# Mutating a nanobody against a tRNA methyltransferase

The target is a bacterial tRNA (Mo5U34)-methyltransferase, possibly just one domain of it.

Target sequence: MLYHRKSPLDHLSQLKAQLVRGGELVLETLVIDGDINDVLVPADRYAKMKNIYFIPSVAALINWLEKVGFKNVRCVDEAITTLEEQRKTDWLENESLVDFLDPNDHSKTIEGYPAPKRAVILANA

Starting nanobody, numbered sequentially along the chain: QVQLVESGGGSVQAGGSLRLSCAASGQTSSIAAMGWFRQAPGKEREGVAALHIRIGRTYYADSVKGRFTVSLDNAKNTVYLQMNSLKPEDTALYYCAANVEATAGMLNAETYDYWGQGTQVTVSA

Structure prediction before any mutation:
Amino acid sequence: MLYHRKSPLDHLSQLKAQLVRGGELVLETLVIDGDINDVLVPADRYAKMKNIYFIPSVAALINWLEKVGFKNVRCVDEAITTLEEQRKTDWLENESLVDFLDPNDHSKTIEGYPAPKRAVILANA
Amino acid sequence: QVQLVESGGGSVQAGGSLRLSCAASGQTSSIAAMGWFRQAPGKEREGVAALHIRIGRTYYADSVKGRFTVSLDNAKNTVYLQMNSLKPEDTALYYCAANVEATAGMLNAETYDYWGQGTQVTVSA
């Protein structure tokens, strides 16, 4: 997962190297709301997960992909993970999303960060 | 952990049809993509068809486009491969695979984390 990488741009370069020229990347990862300059760097944990280093905005992630040489970079899906989605698709490290959220404000994680949001980005090598 | 079990393989004459099934069990909510791969004797494993679960986007090898269709029954955690107009060159051991993370390419075997044991498809002239 991109957000577990200490060097996210190097990871994106490695993904590009696995593709033939013009091959398509499908990238599903955590994002935050924001502009091209917004990257969340959690102080310790994010949604009780350790080893979360960088969570970019969609705009920042598109910029990162373009900087490592991908073409036709676009976001094709973006959604906040909901309790209804949790009942159909369990959170990877835990069986219940609600345990990671602020019990008084489900728009936030228990640590006070924005609740998990996922995006699917398409790009060509 | 995810377990994958293929079924529906068999022998058919050229021009015939088969439908393969792959039932997923375990932590299936963590699955981001499912794909079908095949390996003929003495050849490398190759991607046949794949589906990204969140966005519903399908991917096909050029050699099977228009003949094969991948589909998902999300309620049963089962992916299908409908194989029509079968040719002797489609003879192979067919594997189901699943990916729980972002992939560099949907038909790239190296990006898939979990594999079934395979089901044999034999197409006679």

All structures are predicted, and each mutation's effect is inferred from the modelled interface rather than measured.

1. Mutating glycine 105 to leucine, in the nanobody's CDR3, greatly improves predicted affinity. The glycine only grazes target Leu19 and Glu24, whereas leucine settles against Leu15, Gln18 and Leu19, probably covering a largely hydrophobic patch that was going unused. Nanobody Ala104 also gains a backbone hydrogen bond to target Val26. The variant becomes the incumbent.

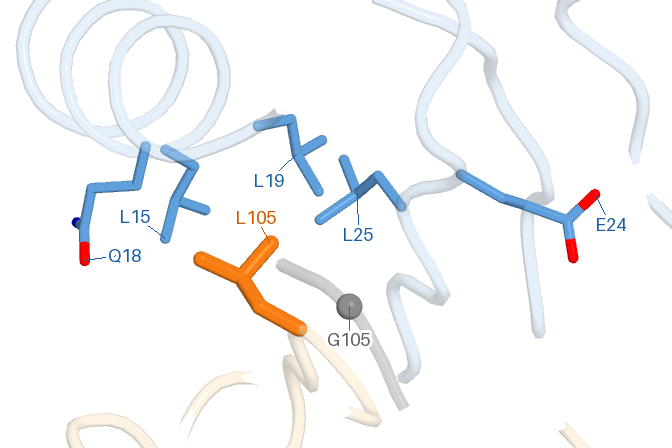
Glycine 105 to leucine near Leu15, Gln18 and Leu19, with the old side chain gray, the new one orange and target residues blue. Dashes in these pictures mark polar contacts in a single prediction; the text counts only contacts that most of the models share.

2. With alanine 102 to glycine, also in CDR3, the modelled grip tightens. Glycine keeps the backbone hydrogen bond to target Glu28 but gives up alanine's packing against Met1 and Glu28. Elsewhere, nanobody Arg54 gains packing with target Asp77, and nanobody Asn108 hydrogen-bonds to target Gln18, so a more flexible loop may be seating better. The mutation is kept.

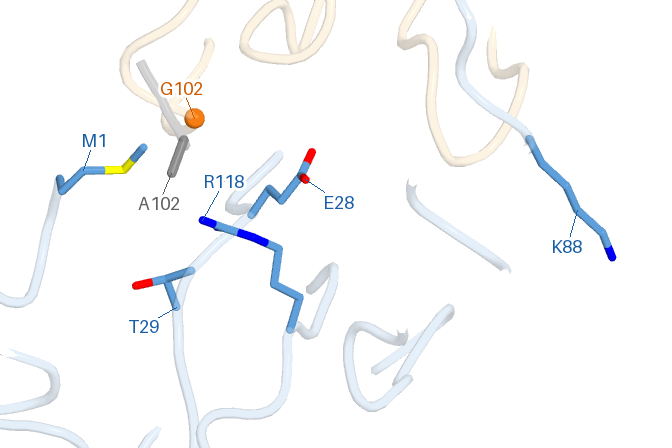
Alanine 102 to glycine, with target Met1, Glu28 and Arg118.

3. When glycine 26 goes to isoleucine in CDR1, predicted binding drops. Neither residue makes lasting contact with the target, so the effect is presumably indirect. In CDR2, His52 loses its hydrogen bond to target Glu28, and Arg54 its salt bridge to target Asp77. The incumbent stays.

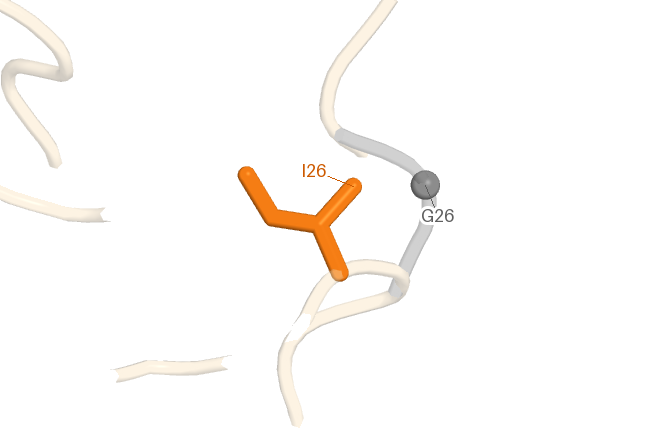
Glycine 26 to isoleucine, with the old binder laid onto the new pose and no target residue near enough to draw.

4. Between the incumbent and a CDR1 variant with serine 29 to phenylalanine and alanine 32 to lysine, the better predicted binder is the variant. Phenylalanine reaches target Arg87, Lys88 and Thr89, where serine had no stable partner. Lysine lies against the acidic target Glu28, which alanine only brushed, though it also nears the like-charged Arg118. Either mutation could account for the gain, and both carry forward.

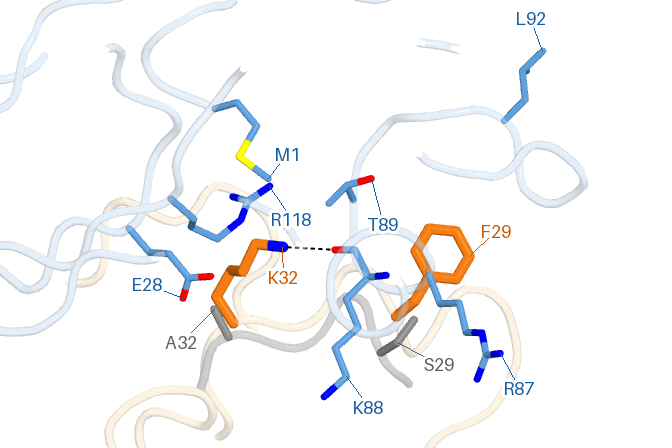
Serine 29 to phenylalanine and alanine 32 to lysine, with target Glu28, Arg87, Lys88, Thr89 and Arg118.

5. With tyrosine 59 to isoleucine in CDR2, the nanobody is expected to bind far less well than the incumbent. Tyrosine hydrogen-bonds to target Glu24 and rests on Glu24 and Val26, both in a strand. Isoleucine holds none of these contacts, probably because it is shorter and has no hydroxyl. Tyrosine stays.

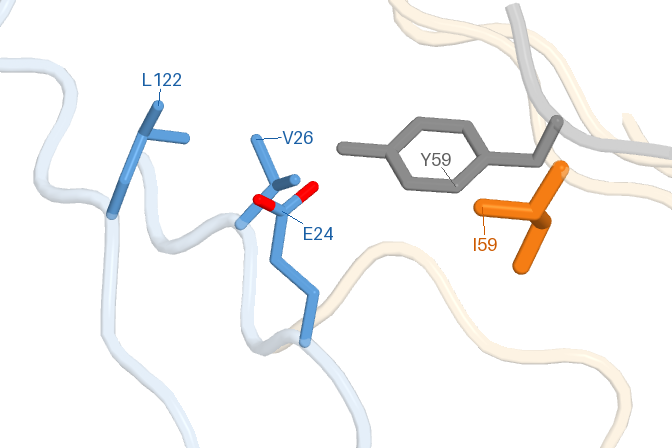
Tyrosine 59 to isoleucine, with target Glu24, Val26 and Leu122.

6. Predicted affinity for glutamate 101 to serine together with threonine 103 to isoleucine, both in CDR3, is improved. Serine surrenders the glutamate's hydrogen bonds to target Met1 and its salt bridge to Arg5. Isoleucine keeps threonine's contacts with target Leu15 and Leu27 and adds Met1, Leu2 and His11. Burying more nonpolar surface plausibly outweighs the polar losses, although the two effects cannot be separated. This is the new incumbent.

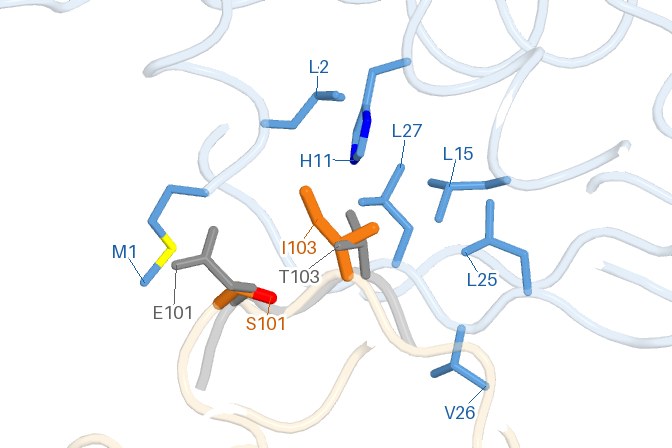
Glutamate 101 to serine and threonine 103 to isoleucine, with target Met1, Leu2, His11, Leu15 and Leu27.

7. Changing leucine 105 to asparagine loosens the modelled grip. In the incumbent, this leucine touches target Leu15, Gln18, Leu19 and Leu25, while asparagine retains only Leu19. The two side chains are similar in size, which suggests that the patch wants hydrophobicity as well as bulk. Leucine is retained.

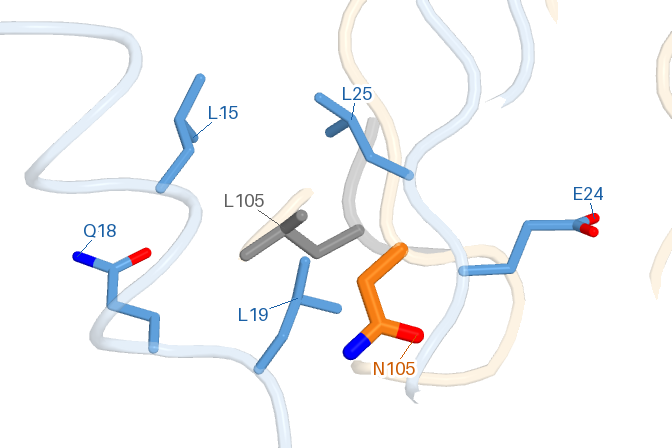
Leucine 105 to asparagine, with target Leu15, Gln18, Leu19 and Leu25.

8. Pairing isoleucine 55 to tryptophan with arginine 57 to histidine, in CDR2, sends predicted binding sharply down. Tryptophan stays on target Val76 but trades Val120 for Leu122. Histidine, shorter than arginine and mostly neutral, loses both the salt bridge to target Glu24 and the contact with Leu122. The missing charge is a reasonable suspect, but the bulky tryptophan may contribute. Neither is kept.

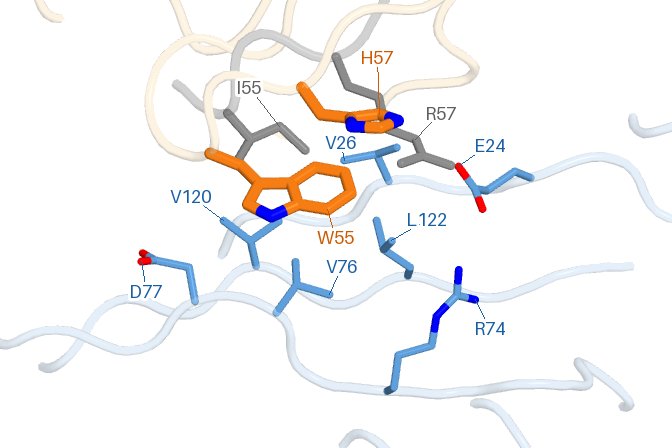
Isoleucine 55 to tryptophan and arginine 57 to histidine, with target Glu24, Val76, Val120 and Leu122.

9. Given phenylalanine 29 to histidine in CDR1 plus threonine 111 to tryptophan in CDR3, the incumbent is by far the better predicted binder. Phe29, which now lies against target Glu93, gives way to a histidine that merely skims Trp91. Tryptophan packs against target Leu15, which threonine hardly reached, and hydrogen-bonds to Gln18. These contacts do not readily explain so large a loss, and both mutations are dropped.

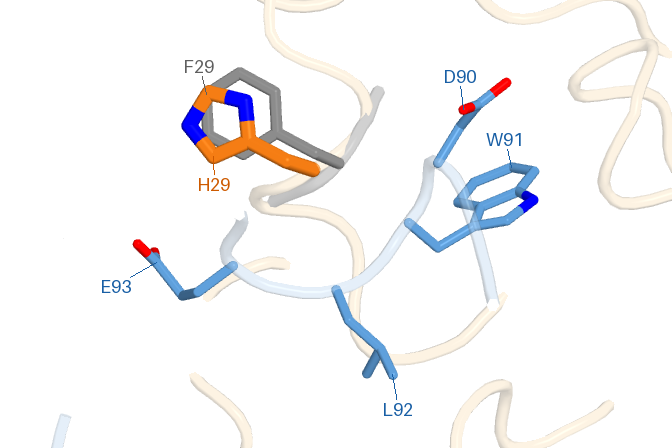
Phenylalanine 29 to histidine, with target Trp91 and Glu93.

10. With glutamate 110 to serine in CDR3, the nanobody is predicted to bind about as well as the incumbent. Serine forms a hydrogen bond to target Gln18, which glutamate scarcely touched. A bond at the rim of the interface probably earns little, since water can satisfy the same groups. The incumbent is unchanged.

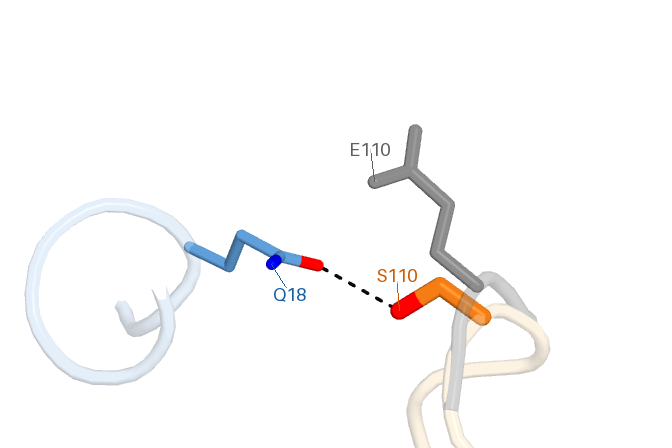
Glutamate 110 to serine, with target Gln18.

11. Computed affinity for alanine 104 to lysine, in CDR3, is severely compromised. The backbone hydrogen bond to target Val26 survives, and lysine adds contact with Leu15, but its positive charge ends up near target Arg5. Repulsion, along with the cost of fitting a long charged side chain beside a hydrophobic patch, is the likely reason. Alanine stays.

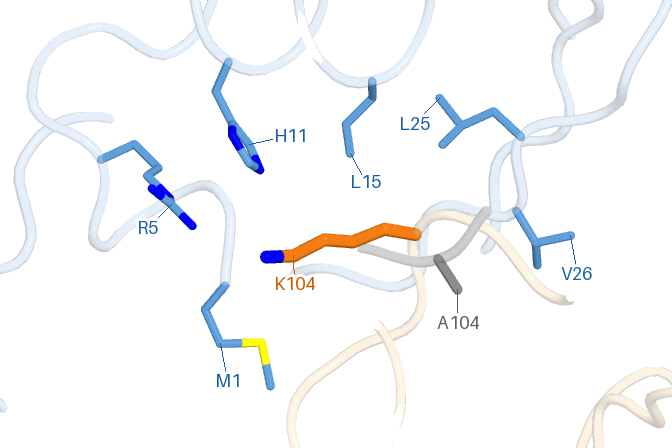
Alanine 104 to lysine, with target Arg5, Leu15 and Val26.

12. The variant with tyrosine 59 to arginine and isoleucine 103 to tyrosine has a looser predicted grip than the incumbent. Despite its complementary charge, Arg59 makes only glancing contact with target Glu24 and leaves Val26. Tyr103 keeps most of isoleucine's contacts and hydrogen-bonds to target Arg5, but loses Leu27. Variant 5 makes the loss of Tyr59 a plausible cause, without clearing Tyr103. Both are discarded.

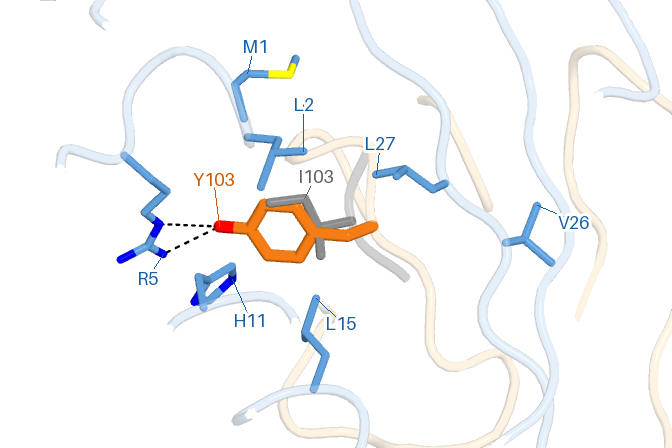
Isoleucine 103 to tyrosine, with target Arg5, Leu15 and Leu27.

13. When tyrosine 59 to histidine accompanies glycine 102 to arginine, modelled binding falls steeply. Histidine preserves the hydrogen bond to target Glu24 but not the contact with Val26. Arginine keeps glycine's backbone hydrogen bond, touches target Met1 and forms a salt bridge to Glu28. However, nanobody Lys32 and His52 lose their interactions with that glutamate, as though displaced. Either mutation could be responsible, and the incumbent stands.

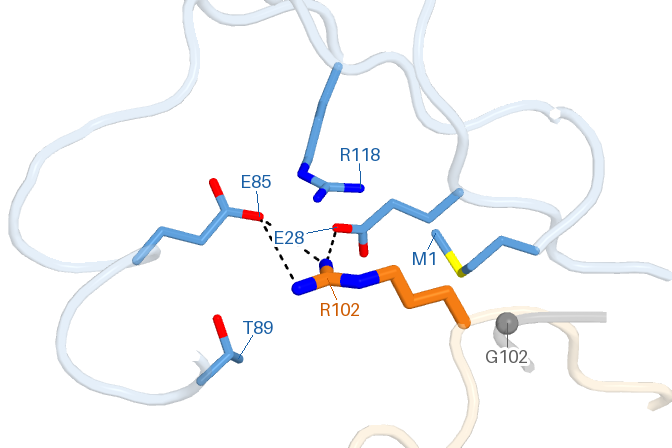
Glycine 102 to arginine, with target Met1 and Glu28.

14. Between the incumbent and the arginine 57 to lysine variant, neither is clearly the better predicted binder. Lysine keeps the salt bridge to target Glu24, sits similarly close to the like-charged Arg74, and loses the contact with Leu122. Read alongside variant 8, this suggests that the charge matters more here than the packing. Arginine remains.

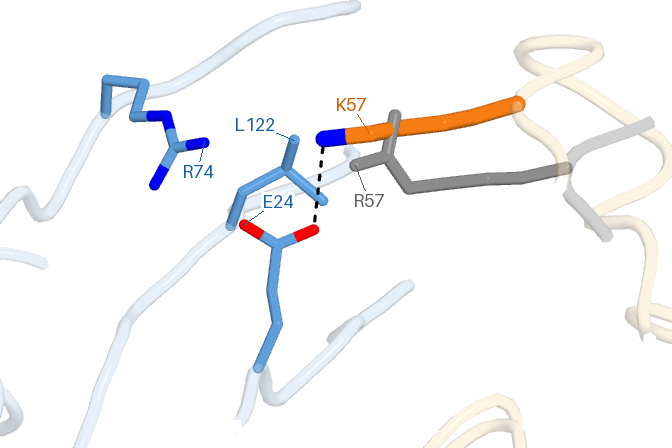
Arginine 57 to lysine, with target Glu24, Arg74 and Leu122.

15. With phenylalanine 29 to leucine, expected binding is roughly level with the incumbent's. Leucine leans on target Trp91 in place of phenylalanine's partner, Glu93. The position's contacts shift from model to model, which suggests a loose fit with no need for an aromatic ring. Phenylalanine is retained.

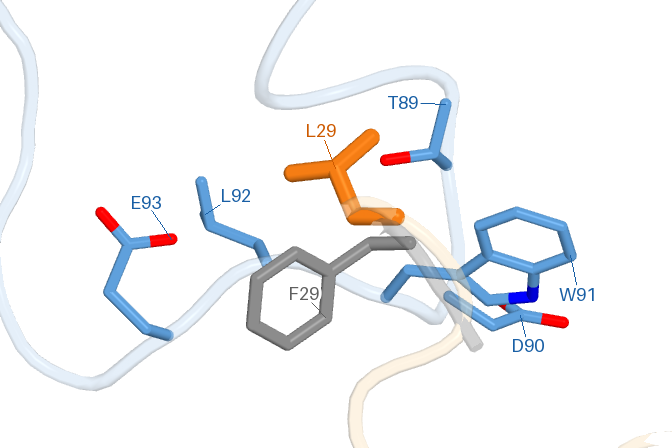
Phenylalanine 29 to leucine, with target Trp91 and Glu93.

The best design overall is variant 6, which has a confidently modelled interface and is predicted to bind far better than the starting nanobody. It carries serine 29 to phenylalanine, alanine 32 to lysine, glutamate 101 to serine, alanine 102 to glycine, threonine 103 to isoleucine and glycine 105 to leucine.

Final sequence: QVQLVESGGGSVQAGGSLRLSCAASGQTFSIKAMGWFRQAPGKEREGVAALHIRIGRTYYADSVKGRFTVSLDNAKNTVYLQMNSLKPEDTALYYCAANVSGIALMLNAETYDYWGQGTQVTVSA

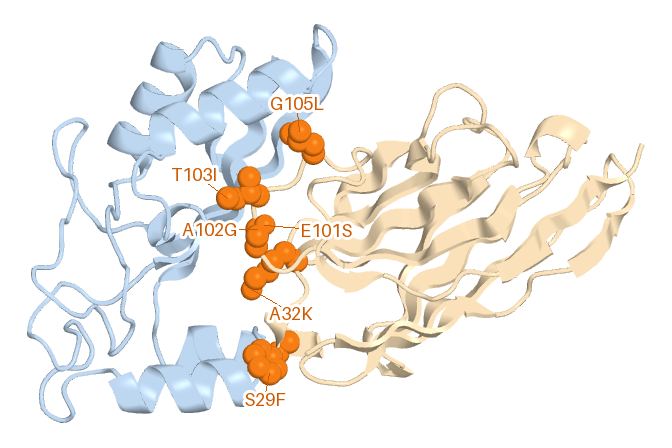
The final complex, with the target pale blue, the nanobody pale orange and side chains that differ from the start as orange spheres.

The predictions favor a CDR3 that hydrogen-bonds through its backbone to target Val26 and Glu28, with small residues at nanobody positions 102 and 104. Around these, they favor hydrophobic side chains, most clearly Leu105 against target Leu15, Leu19 and Leu25, and probably Ile103 against Met1, Leu2 and Leu27.

In CDR2, they favor Tyr59 spanning target Glu24 and Val26, with arginine or lysine at 57 also pairing with Glu24. The best model retains nanobody Ile55 on target Val76 and Val120, and nanobody Arg54 bridging to target Asp77 and Glu85. Target Glu28 is met by nanobody His52 and Lys32, while nanobody position 29 accepts phenylalanine or leucine.

On the nanobody, the predictions argue against a polar residue at 105, a positive charge at 104, isoleucine in place of Gly26, and replacing Tyr59, even where the substitute looks electrostatically attractive.